A proline in a surface loop, with an alanine and a glycine following it, marks a small nonpolar patch in an otherwise glutamate-rich site on the SMI1/KNR4 family (SUKH-1) protein from Andreprevotia lacus. The binder is an antibody Fv, with heavy chain (HC) and light chain (LC) each numbered sequentially. Every structure and outcome here reflects a model's prediction of the interface rather than an experiment.

Target: MTSILEQRSQIGVDVLDGLEKKFGISFSDEYKSFLINTNGGKPSPKRFVTLDKKVESMVVRFFSAGTNEEESLEVEYEEYVASGAIPSDFIPIAYDPAGNRVLLCVGGEGRESIYYWSVDEEPEEFSCSRKYMRKISNGFNEFFDGLF

Starting Fv: VH: EVQLVESGAEVKKPGASVKVSCKASGYTFTNGFIHWVRQAPGQRLEWMGWINAEYGVAKYSQKFQDRVTITRDTSASTAYMELSSLRSEDTAIYYCARDFSGSSRRSAGRNTGGLEYWGQGTLVTVSS VL: QSALTQPASVSGSPGQSITISCTGTSSKFGGLSRLSWFQQHPGKAPKLMLYDFIKRPSGVSSRFSGSKSGNTASLTISGLQAEDEADYYCSSRKVYRGIVFGGGTKLTVL

The predicted pose of the binder on its target:
Amino acid sequence: MTSILEQRSQIGVDVLDGLEKKFGISFSDEYKSFLINTNGGKPSPKRFVTLDKKVESMVVRFFSAGTNEEESLEVEYEEYVASGAIPSDFIPIAYDPAGNRVLLCVGGEGRESIYYWSVDEEPEEFSCSRKYMRKISNGFNEFFDGLF
Amino acid sequence: EVQLVESGAEVKKPGASVKVSCKASGYTFTNGFIHWVRQAPGQRLEWMGWINAEYGVAKYSQKFQDRVTITRDTSASTAYMELSSLRSEDTAIYYCARDFSGSSRRSAGRNTGGLEYWGQGTLVTVSS
Amino acid sequence: QSALTQPASVSGSPGQSITISCTGTSSKFGGLSRLSWFQQHPGKAPKLMLYDFIKRPSGVSSRFSGSKSGNTASLTISGLQAEDEADYYCSSRKVYRGIVFGGGTKLTVL
């Protein structure tokens, strides 16, 4: 059973609704429950493997919302989505020791699925595509409960 | 104060390996990244790779990835760079440097700051 | 190829201002890119003078300033002094990527 350390203060539905409106997205129900109940933090266990078995890594931290910290959903949205580095179908929800990202799909094909984004494999100009993403799981709870 | 102290100069023959150490002090060693950068005589600075000191995960420039291994020992607050199959063009000063952005646990692993602290450099000479 | 282009040399007299340019591709200067400037005296390790295009680390004189226009970053040294004579390198990196260094500029103080 996966536990969380260093979680941030719980947020209300109003903060979450505000984020969805600001970003123009709708989070999956499973991820919304995680944000409301836990609001980020460091999982234990923390390891995962992509569905194709080609990448094994670990979650350093899940991002939190409603904080002024750099380890936040708000900063990740601005850095990678609003900037056009990746399609608006995705939002980073965690990172690994190399700085690669775990993404939640919030639109388009694979909505609600969890992906690993190999930032370090991207070309010099970010592709704004799915080419450097590998599916991990079909949903957040499958991902979270499958950490080892 | 932050210091990075590298091991002494080395003289090697072609085909050998060299391992340079970089001992850190004055900060929490596991908080951030250590980069390795070399400079051949009269040439520009050349990035070789970095290591996340907390997790031991390293990444390498494509040029060096087949010959370089970057490691660390957290109990000794020391990073290491080993370069194998040495050639005469590997004659250079090898620097370690701490990533400025990696000085904060709150950077989300971004390591996008400047290289604020540098070792004194280790001269490696490769000659027959 | 991800080159950063700097002039090979620049010169100035004590008290003057000089500017060193660093030109790259749009990928070197986009919103996720960060650019630093280093000073290197002979036989010494590089010293960080500016990061994130314009920011000075603690202990760096306000005589050193940075700017960005399009795909060109500039390092300006005002009130030029003899000890400013050195090699200057720009470097660019994106989040979690490697570092690309410019070819360097030798500053001579006449």
């Amino acid at each position: 059973m996966t536990s969380i350390l260093e979680q941030r203060s719980q947020i209300g539905v109003d903060v979450l609704d505000g984020l969805e409106k600001k970003f123009g997205i709708s989070f999956s129900d499973e991820y919304k429950s995680f944000l409301i109940n836990t609001n980020g933090g460091k999982p234990s266990p923390k390891r995962f493997v992509t569905l194709d078995k080609k990448v094994e890594s670990m979650v350093v931290r899940f991002f939190s919302a409603g904080t002024n910290e750099e380890e936040s959903l708000e900063v990740e949205y601005e850095e990678y989505v609003a900037s056009g580095a990746i399609p608006s179908d995705f939002i980073p929800i965690a990172y690994d020791p190399a700085g690669n990202r775990v993404l939640l799909c919030v639109g388009g094909e694979g909505r609600e699925s969890i992906y690993y984004w190999s930032v370090d494999e991207e070309p010099e100009e970010f592709s704004c595509s799915r080419k450097y993403m590998r599916k991990i799981s079909n949903g957040f709870n499958e991902f979270f409960d499958g950490l080892f | 104060e932050v210091q990075l102290v590298e091991s002494g100069a080395e003289v090697k023959k072609p085909g050998a390996s060299v391992k340079v150490s970089c001992k850190a002090s004055g900060y929490t060693f596991t908080n951030g990244f250590i980069h390795w950068v070399r400079q051949a005589p009269g040439q520009r600075l050349e990035w070789m790779g970095w290591i996340n000191a907390e997790y031991g995960v390293a990444k390498y420039s494509q040029k060096f990835q087949d010959r370089v291994t970057i490691t660390r020992d957290t109990s000794a607050s020391t990073a290491y760079m080993e370069l194998s199959s040495l050639r005469s063009e590997d004659t250079a000063i090898y620097y370690c440097a701490r990533d400025f952005s990696g000085s904060s646990r709150r950077s989300a692993g971004r390591n996008t700051g400047g290289l604020e602290y540098w070792g004194q450099g280790t001269l490696v000479t490769v000659s027959s | 190829q991800s080159a950063l282009t700097q002039p090979a040399s620049v010169s100035g007299s004590p008290g003057q201002s000089i500017t060193i340019s660093c030109t790259g591709t749009s990928s070197k200067f986009g919103g996720l890119s960060r650019l630093s400037w280093f000073q290197q005296h002979p036989g010494k390790a590089p010293k960080l003078m500016l990061y994130d295009f314009i920011k000075r680390p603690s202990g760096v004189s306000s005589r050193f300033s940075g700017s960005k226009s399009g795909n060109t970053a500039s390092l300006t040294i005002s009130g030029l002094q003899a000890e400013d004579e050195a090699d200057y390198y720009c470097s660019s990196r994106k989040v979690y990527r490697g570092i690309v260094f410019g070819g360097g500029t030798k500053l001579t103080v006449l």

At the outset, HC CDR-H2 covers target Pro97 and Ala98, CDR-H3 reaches target Glu71, Glu76 and Arg101, and the LC meets the acidic stretch from target Asp120 to Glu125. Each mutant is compared with the parent sequence, meaning the best design so far.

HC Tyr55 to Ser with HC Arg106 to Asp is predicted to bind far worse. The model cannot place this mutant reliably, so only the old contacts guide us. Serine is too small to cover target Met58, Val60 and Pro97 as the tyrosine does, and aspartate brings a negative charge near target Glu70 and Glu71. Either could be costly.

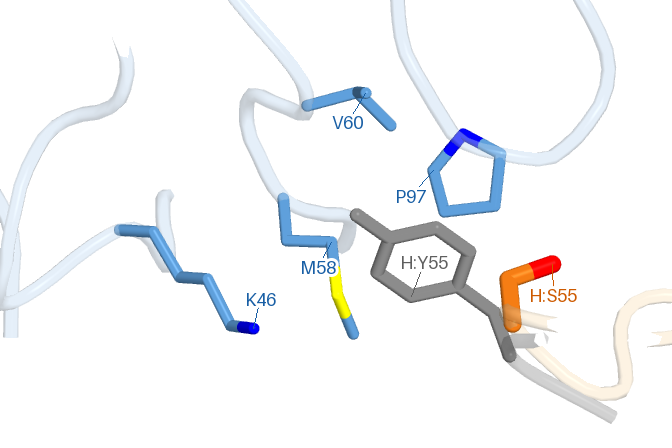
HC Tyr55 to Ser on the parent's pose, near target Met58, Val60 and Pro97, with the old side chain gray, the new orange and the target blue. Dashes in these pictures mark polar contacts in a single prediction; the description keeps to bonds found in a majority of the models.

Combining HC Asn52 to Ala with LC Arg97 to Ile is computed to be strongly unfavorable, again with no dependable pose. In the parent, HC Asn52 hydrogen bonds to the backbone of target Pro97, while LC Arg97 lies against target Asp120 and bonds to the Glu122 backbone. Neither new side chain can donate a hydrogen bond.

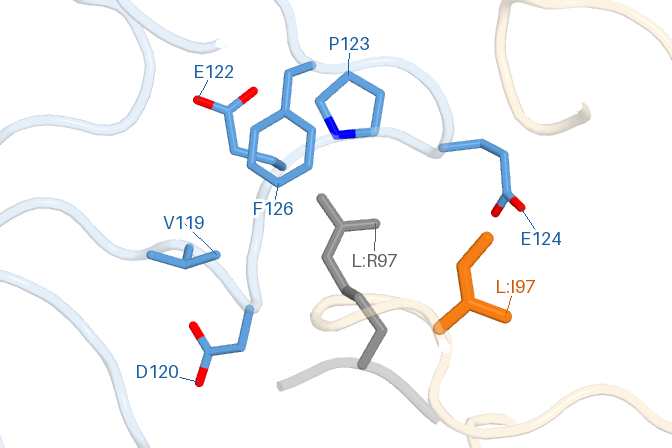
LC Arg97 to Ile on the parent's pose, near target Asp120 and Glu122.

With HC Ser107 to Gly, LC Ser33 to Thr and LC Tyr96 to Gly, the Fv is much less likely to bind, by the model. The serines contribute little contact, but the tyrosine rests on target Gly99 and hydrogen bonds to Arg101, and glycine only grazes that region. The pose shifts, HC Ala108 loses its backbone bond to target Arg101, and LC Leu32 leaves target Tyr80 and Phe126. The missing LC side chain is the likeliest cause.

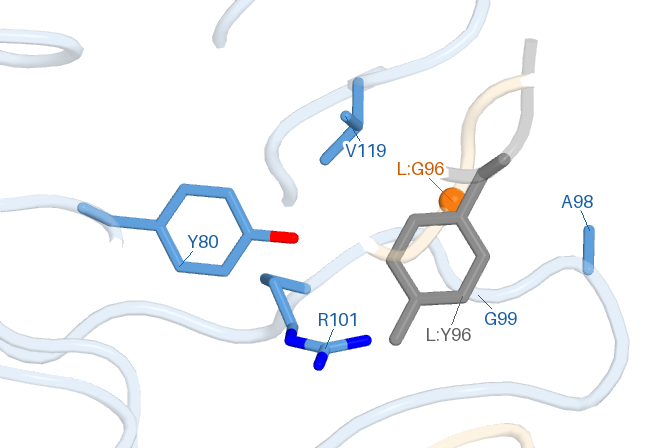
LC Tyr96 to Gly, near target Gly99, Arg101 and Val119.

HC Ser104 to Arg plus LC Tyr96 to Phe is predicted to bind worse. Neither residue at HC 104 holds a steady contact. The phenylalanine leans on target Val119, giving up both the Gly99 contact and the bond to Arg101, though its share of the loss is uncertain.

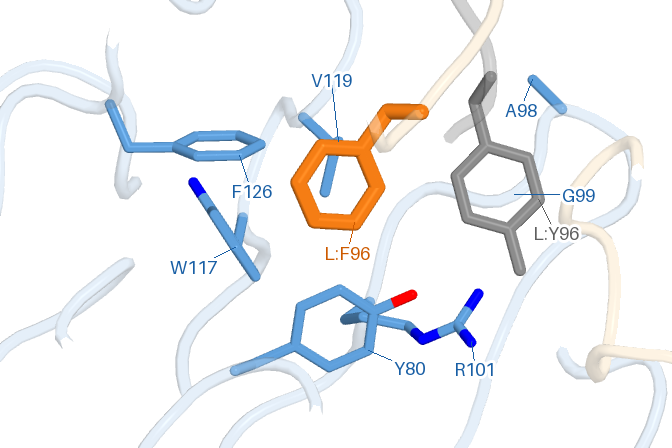
LC Tyr96 to Phe, near target Gly99, Arg101 and Val119.

Replacing HC Phe33 with Asp, LC Tyr96 with Pro and LC Arg97 with Lys is computed to be favorable. The proline packs against target Gly99, Val119 and Asp120, so the tyrosine's bond to Arg101 is dispensable here. The lysine keeps the bond to the target Glu122 backbone and adds one to the Asp120 backbone. HC 33 goes from brushing target Pro97 to no stable contact. A stiffer, better seated CDR-L3 is a plausible explanation, but no replacement is isolated. All three enter the parent sequence.

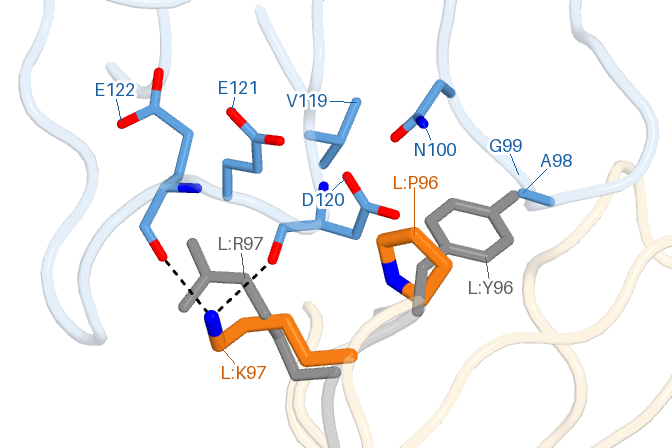
LC Tyr96 to Pro and LC Arg97 to Lys, near target Gly99, Val119, Asp120 and Glu122.

HC Arg105 to Ile with LC Pro96 to Arg leaves the Fv far less likely to bind, by the model. HC 105 loses its glancing contact with target Asn68, Glu69 and Glu70. The new arginine merely skims target Val119, and LC Leu32 comes off target Tyr80. A long charged chain seems a poor substitute for the compact proline.

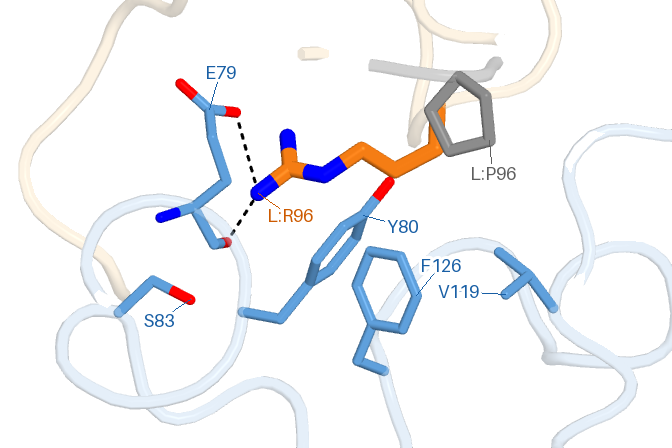
LC Pro96 to Arg, with the parent laid onto the new pose, near target Tyr80, Val119 and Phe126.

The mutant carrying HC Ser107 to Thr, HC Arg110 to Lys and LC Pro96 to Arg is predicted to bind much worse. Here LC Arg96 does pack, on target Ala98, Gly99 and Val119, yet still misses Asp120. HC Arg110 bridges target Glu70 and Glu76 and bonds to the Glu70 backbone, whereas lysine pairs with Glu76 and Glu79 and lets Glu70 go. The threonine makes no lasting contact. Keeping the charge at HC 110 may not replace the guanidinium group's reach.

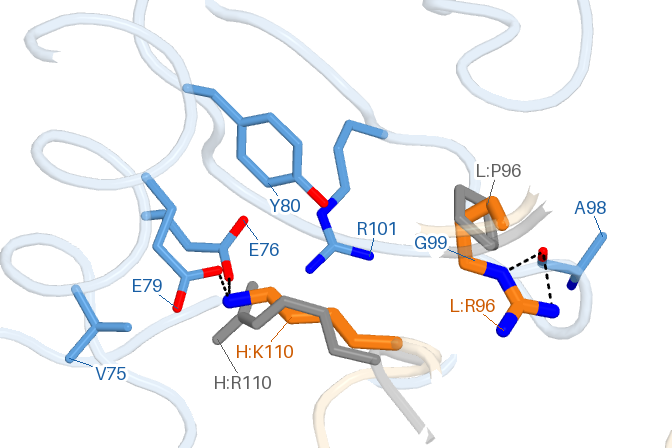
HC Arg110 to Lys and LC Pro96 to Arg, near target Glu76, Glu79 and Gly99.

Taken together, HC Tyr55 to Ser, HC Ala108 to Gly and HC Arg110 to Ile are computed to be highly unfavorable. No reliable pose emerges. The replacements remove the ring over target Met58 and Val60, the methyl against target Glu71 and Tyr95, and the charge paired with target Glu70 and Glu76, so blame cannot be apportioned.

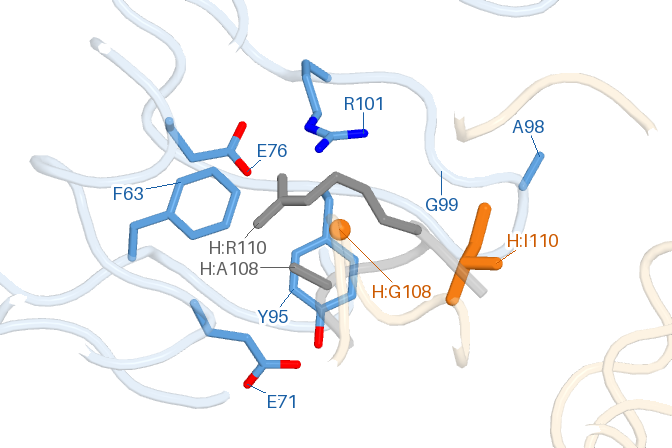
HC Ala108 to Gly and HC Arg110 to Ile, near target Glu71, Glu76 and Tyr95.

For HC Tyr55 to Phe with LC Ser33 to Phe, the prediction is worse binding. HC Phe55 covers the same target Met58, Val60 and Pro97, so the ring suffices for that packing. LC Phe33 finds no steady partner, and LC Lys94 loses its bond to the target Glu124 backbone. The cost could lie in that disturbance or in the missing tyrosine hydroxyl.

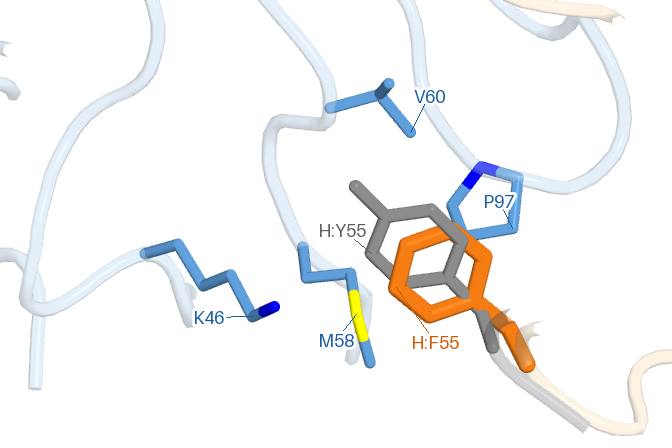
HC Tyr55 to Phe, near target Met58, Val60 and Pro97.

HC Tyr55 to Arg, HC Ala108 to Val and LC Lys94 to Ala make binding far less likely, by the model, which settles on no trustworthy pose. Arginine puts charge on a nonpolar patch, valine may crowd target Glu71 and Tyr95, and alanine cannot reach target Glu124 and Phe126 as the lysine does.

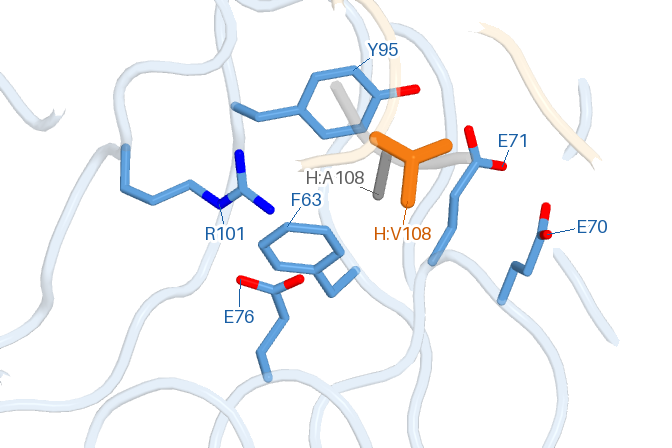
HC Ala108 to Val, near target Glu71, Tyr95 and Arg101.

The pair HC Lys59 to Leu and HC Arg106 to His is computed to be unfavorable. Leucine still touches target Ala98 but forfeits the salt bridge to Asp120, and histidine lies on target Glu71 as the arginine does. Losing positive charge against an acidic surface probably outweighs a new bond from LC Ser27 to target Glu125.

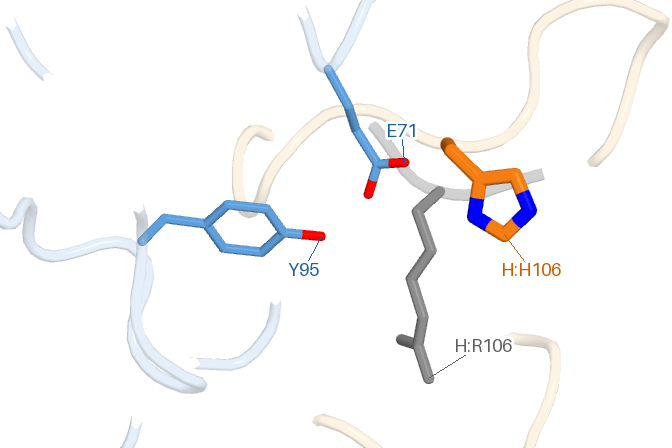
HC Arg106 to His, near target Glu71 and Tyr95.

With HC Lys59 to His, HC Ala108 to Met and LC Pro96 to Met, predicted binding is far worse. Histidine trades the salt bridge with target Asp120 for a bond to the Ala98 backbone. LC Met96 retains the proline's contacts, but HC Met108 packs on target Pro97 instead of Glu71 and Tyr95. HC Trp50 and Asn52 lose their hold on target Ala98 and Pro97, suggesting that the added bulk displaces CDR-H2.

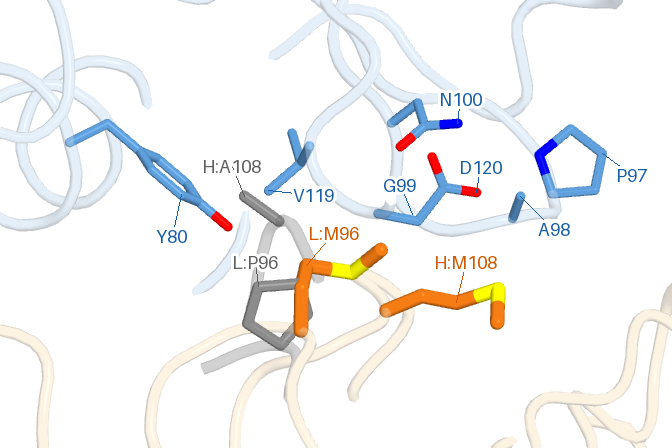
HC Ala108 to Met and LC Pro96 to Met, with the parent laid onto the new pose, near target Pro97, Ala98 and Asp120.

LC Ser27 to Trp alongside LC Pro96 to Val is less likely to bind, by the model. The tryptophan only brushes target Glu124, and valine keeps target Val119 while losing Gly99 and Asp120. LC Lys94 also loses its bond to target Glu124 and its packing on Phe126. Valine may lack the proline's ability to hold the loop's shape.

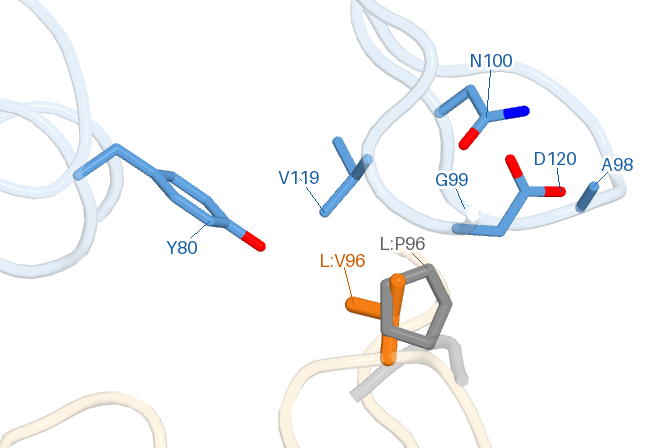
LC Pro96 to Val, near target Gly99, Val119 and Asp120.

HC Gly32 to His with HC Gly102 to Thr is predicted to bind better. The contacts do not explain it: neither position touches the target steadily before or after, and LC Leu32 even loses target Glu79. Replacing glycines may restrain CDR-H1 and CDR-H3, but that is conjecture. Both replacements join the parent sequence.

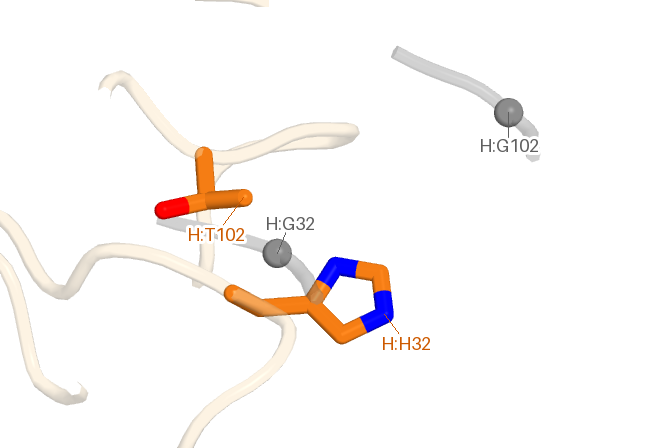
HC Gly32 to His and HC Gly102 to Thr, with no target residue close enough to draw.

The combination of HC Ser104 to Arg, HC Ala108 to Gly and HC Gly109 to Ser is computed to be very unfavorable. In this parent, HC Ser104 rests on target Val60, and HC Ala108 packs on target Glu71 and Tyr95 while its backbone bonds to Arg101. None of the new residues keeps a stable contact, and HC Arg110 loses its bond to the target Glu70 backbone. New LC salt bridges to target Glu79 and Glu124 apparently cannot compensate.

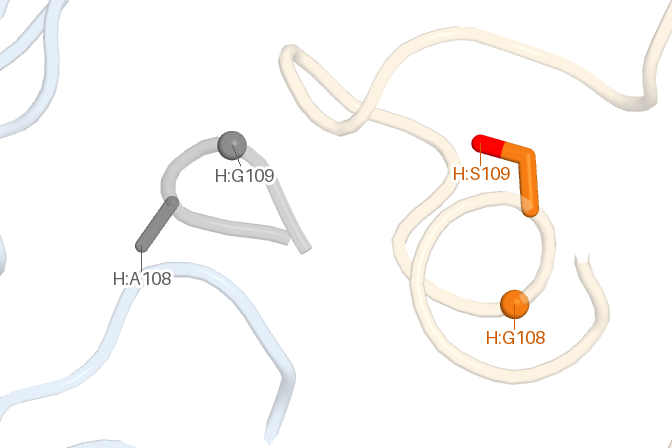
HC Ala108 to Gly and HC Gly109 to Ser, with the parent laid onto the new pose and no target residue close enough to draw.

HC Ala108 to Gly and HC Gly109 to Ser on their own are predicted to bind worse. Both residues just graze target Glu70, and HC Arg110 loses its Glu70 backbone bond and its Glu76 salt bridge. The pair thus appears to unseat CDR-H3, and the steeper drop in the previous mutant points to an extra cost from HC Arg104.

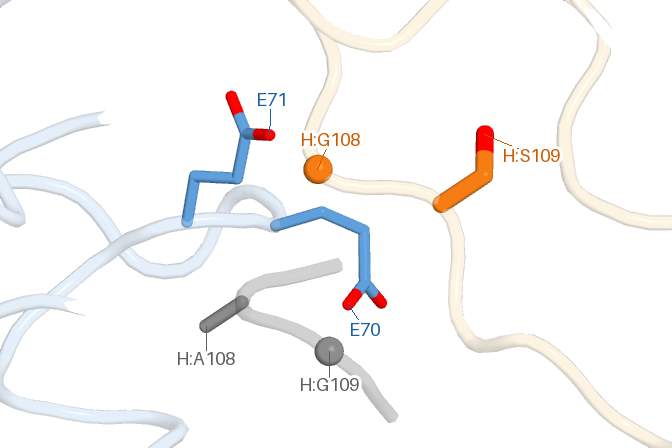
HC Ala108 to Gly and HC Gly109 to Ser, with the parent laid onto the new pose, near target Glu70 and Glu71.

The best design overall carries HC His32, Asp33 and Thr102 with LC Pro96 and Lys97. It is predicted to bind far better than the starting Fv, with a confidently modelled interface.

Final Fv: VH: EVQLVESGAEVKKPGASVKVSCKASGYTFTNHDIHWVRQAPGQRLEWMGWINAEYGVAKYSQKFQDRVTITRDTSASTAYMELSSLRSEDTAIYYCARDFSTSSRRSAGRNTGGLEYWGQGTLVTVSS VL: QSALTQPASVSGSPGQSITISCTGTSSKFGGLSRLSWFQQHPGKAPKLMLYDFIKRPSGVSSRFSGSKSGNTASLTISGLQAEDEADYYCSSRKVPKGIVFGGGTKLTVL

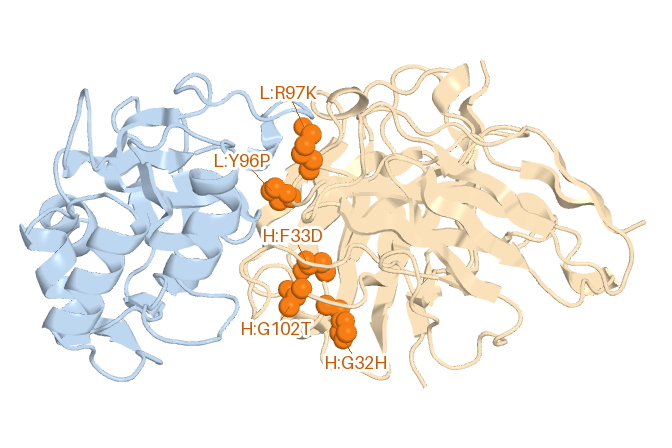
The final complex, target pale blue and Fv pale orange, with side chains that differ from the start as orange spheres.

For this target, the predictions favor an aromatic ring at HC 55, preferably tyrosine, over target Met58, Val60 and Pro97, with HC Trp50 and Asn52 alongside on target Ala98 and Pro97. They favor small residues where CDR-H3 lies close: serine at HC 104, and alanine followed by glycine at HC 108 and 109. Proline at LC 96 suits target Gly99, Val119 and Asp120. The acidic rim calls for long basic side chains, with HC Lys59 at target Asp120, HC Arg110 at target Glu70 and Glu76, and LC Lys94 and Lys97 bonding to the backbone from target Asp120 to Glu124. Although most replacements are tested only in combination, the predictions argue against stripping those charges, losing the HC 55 ring, resizing HC 108, or putting arginine at HC 104 or LC 96.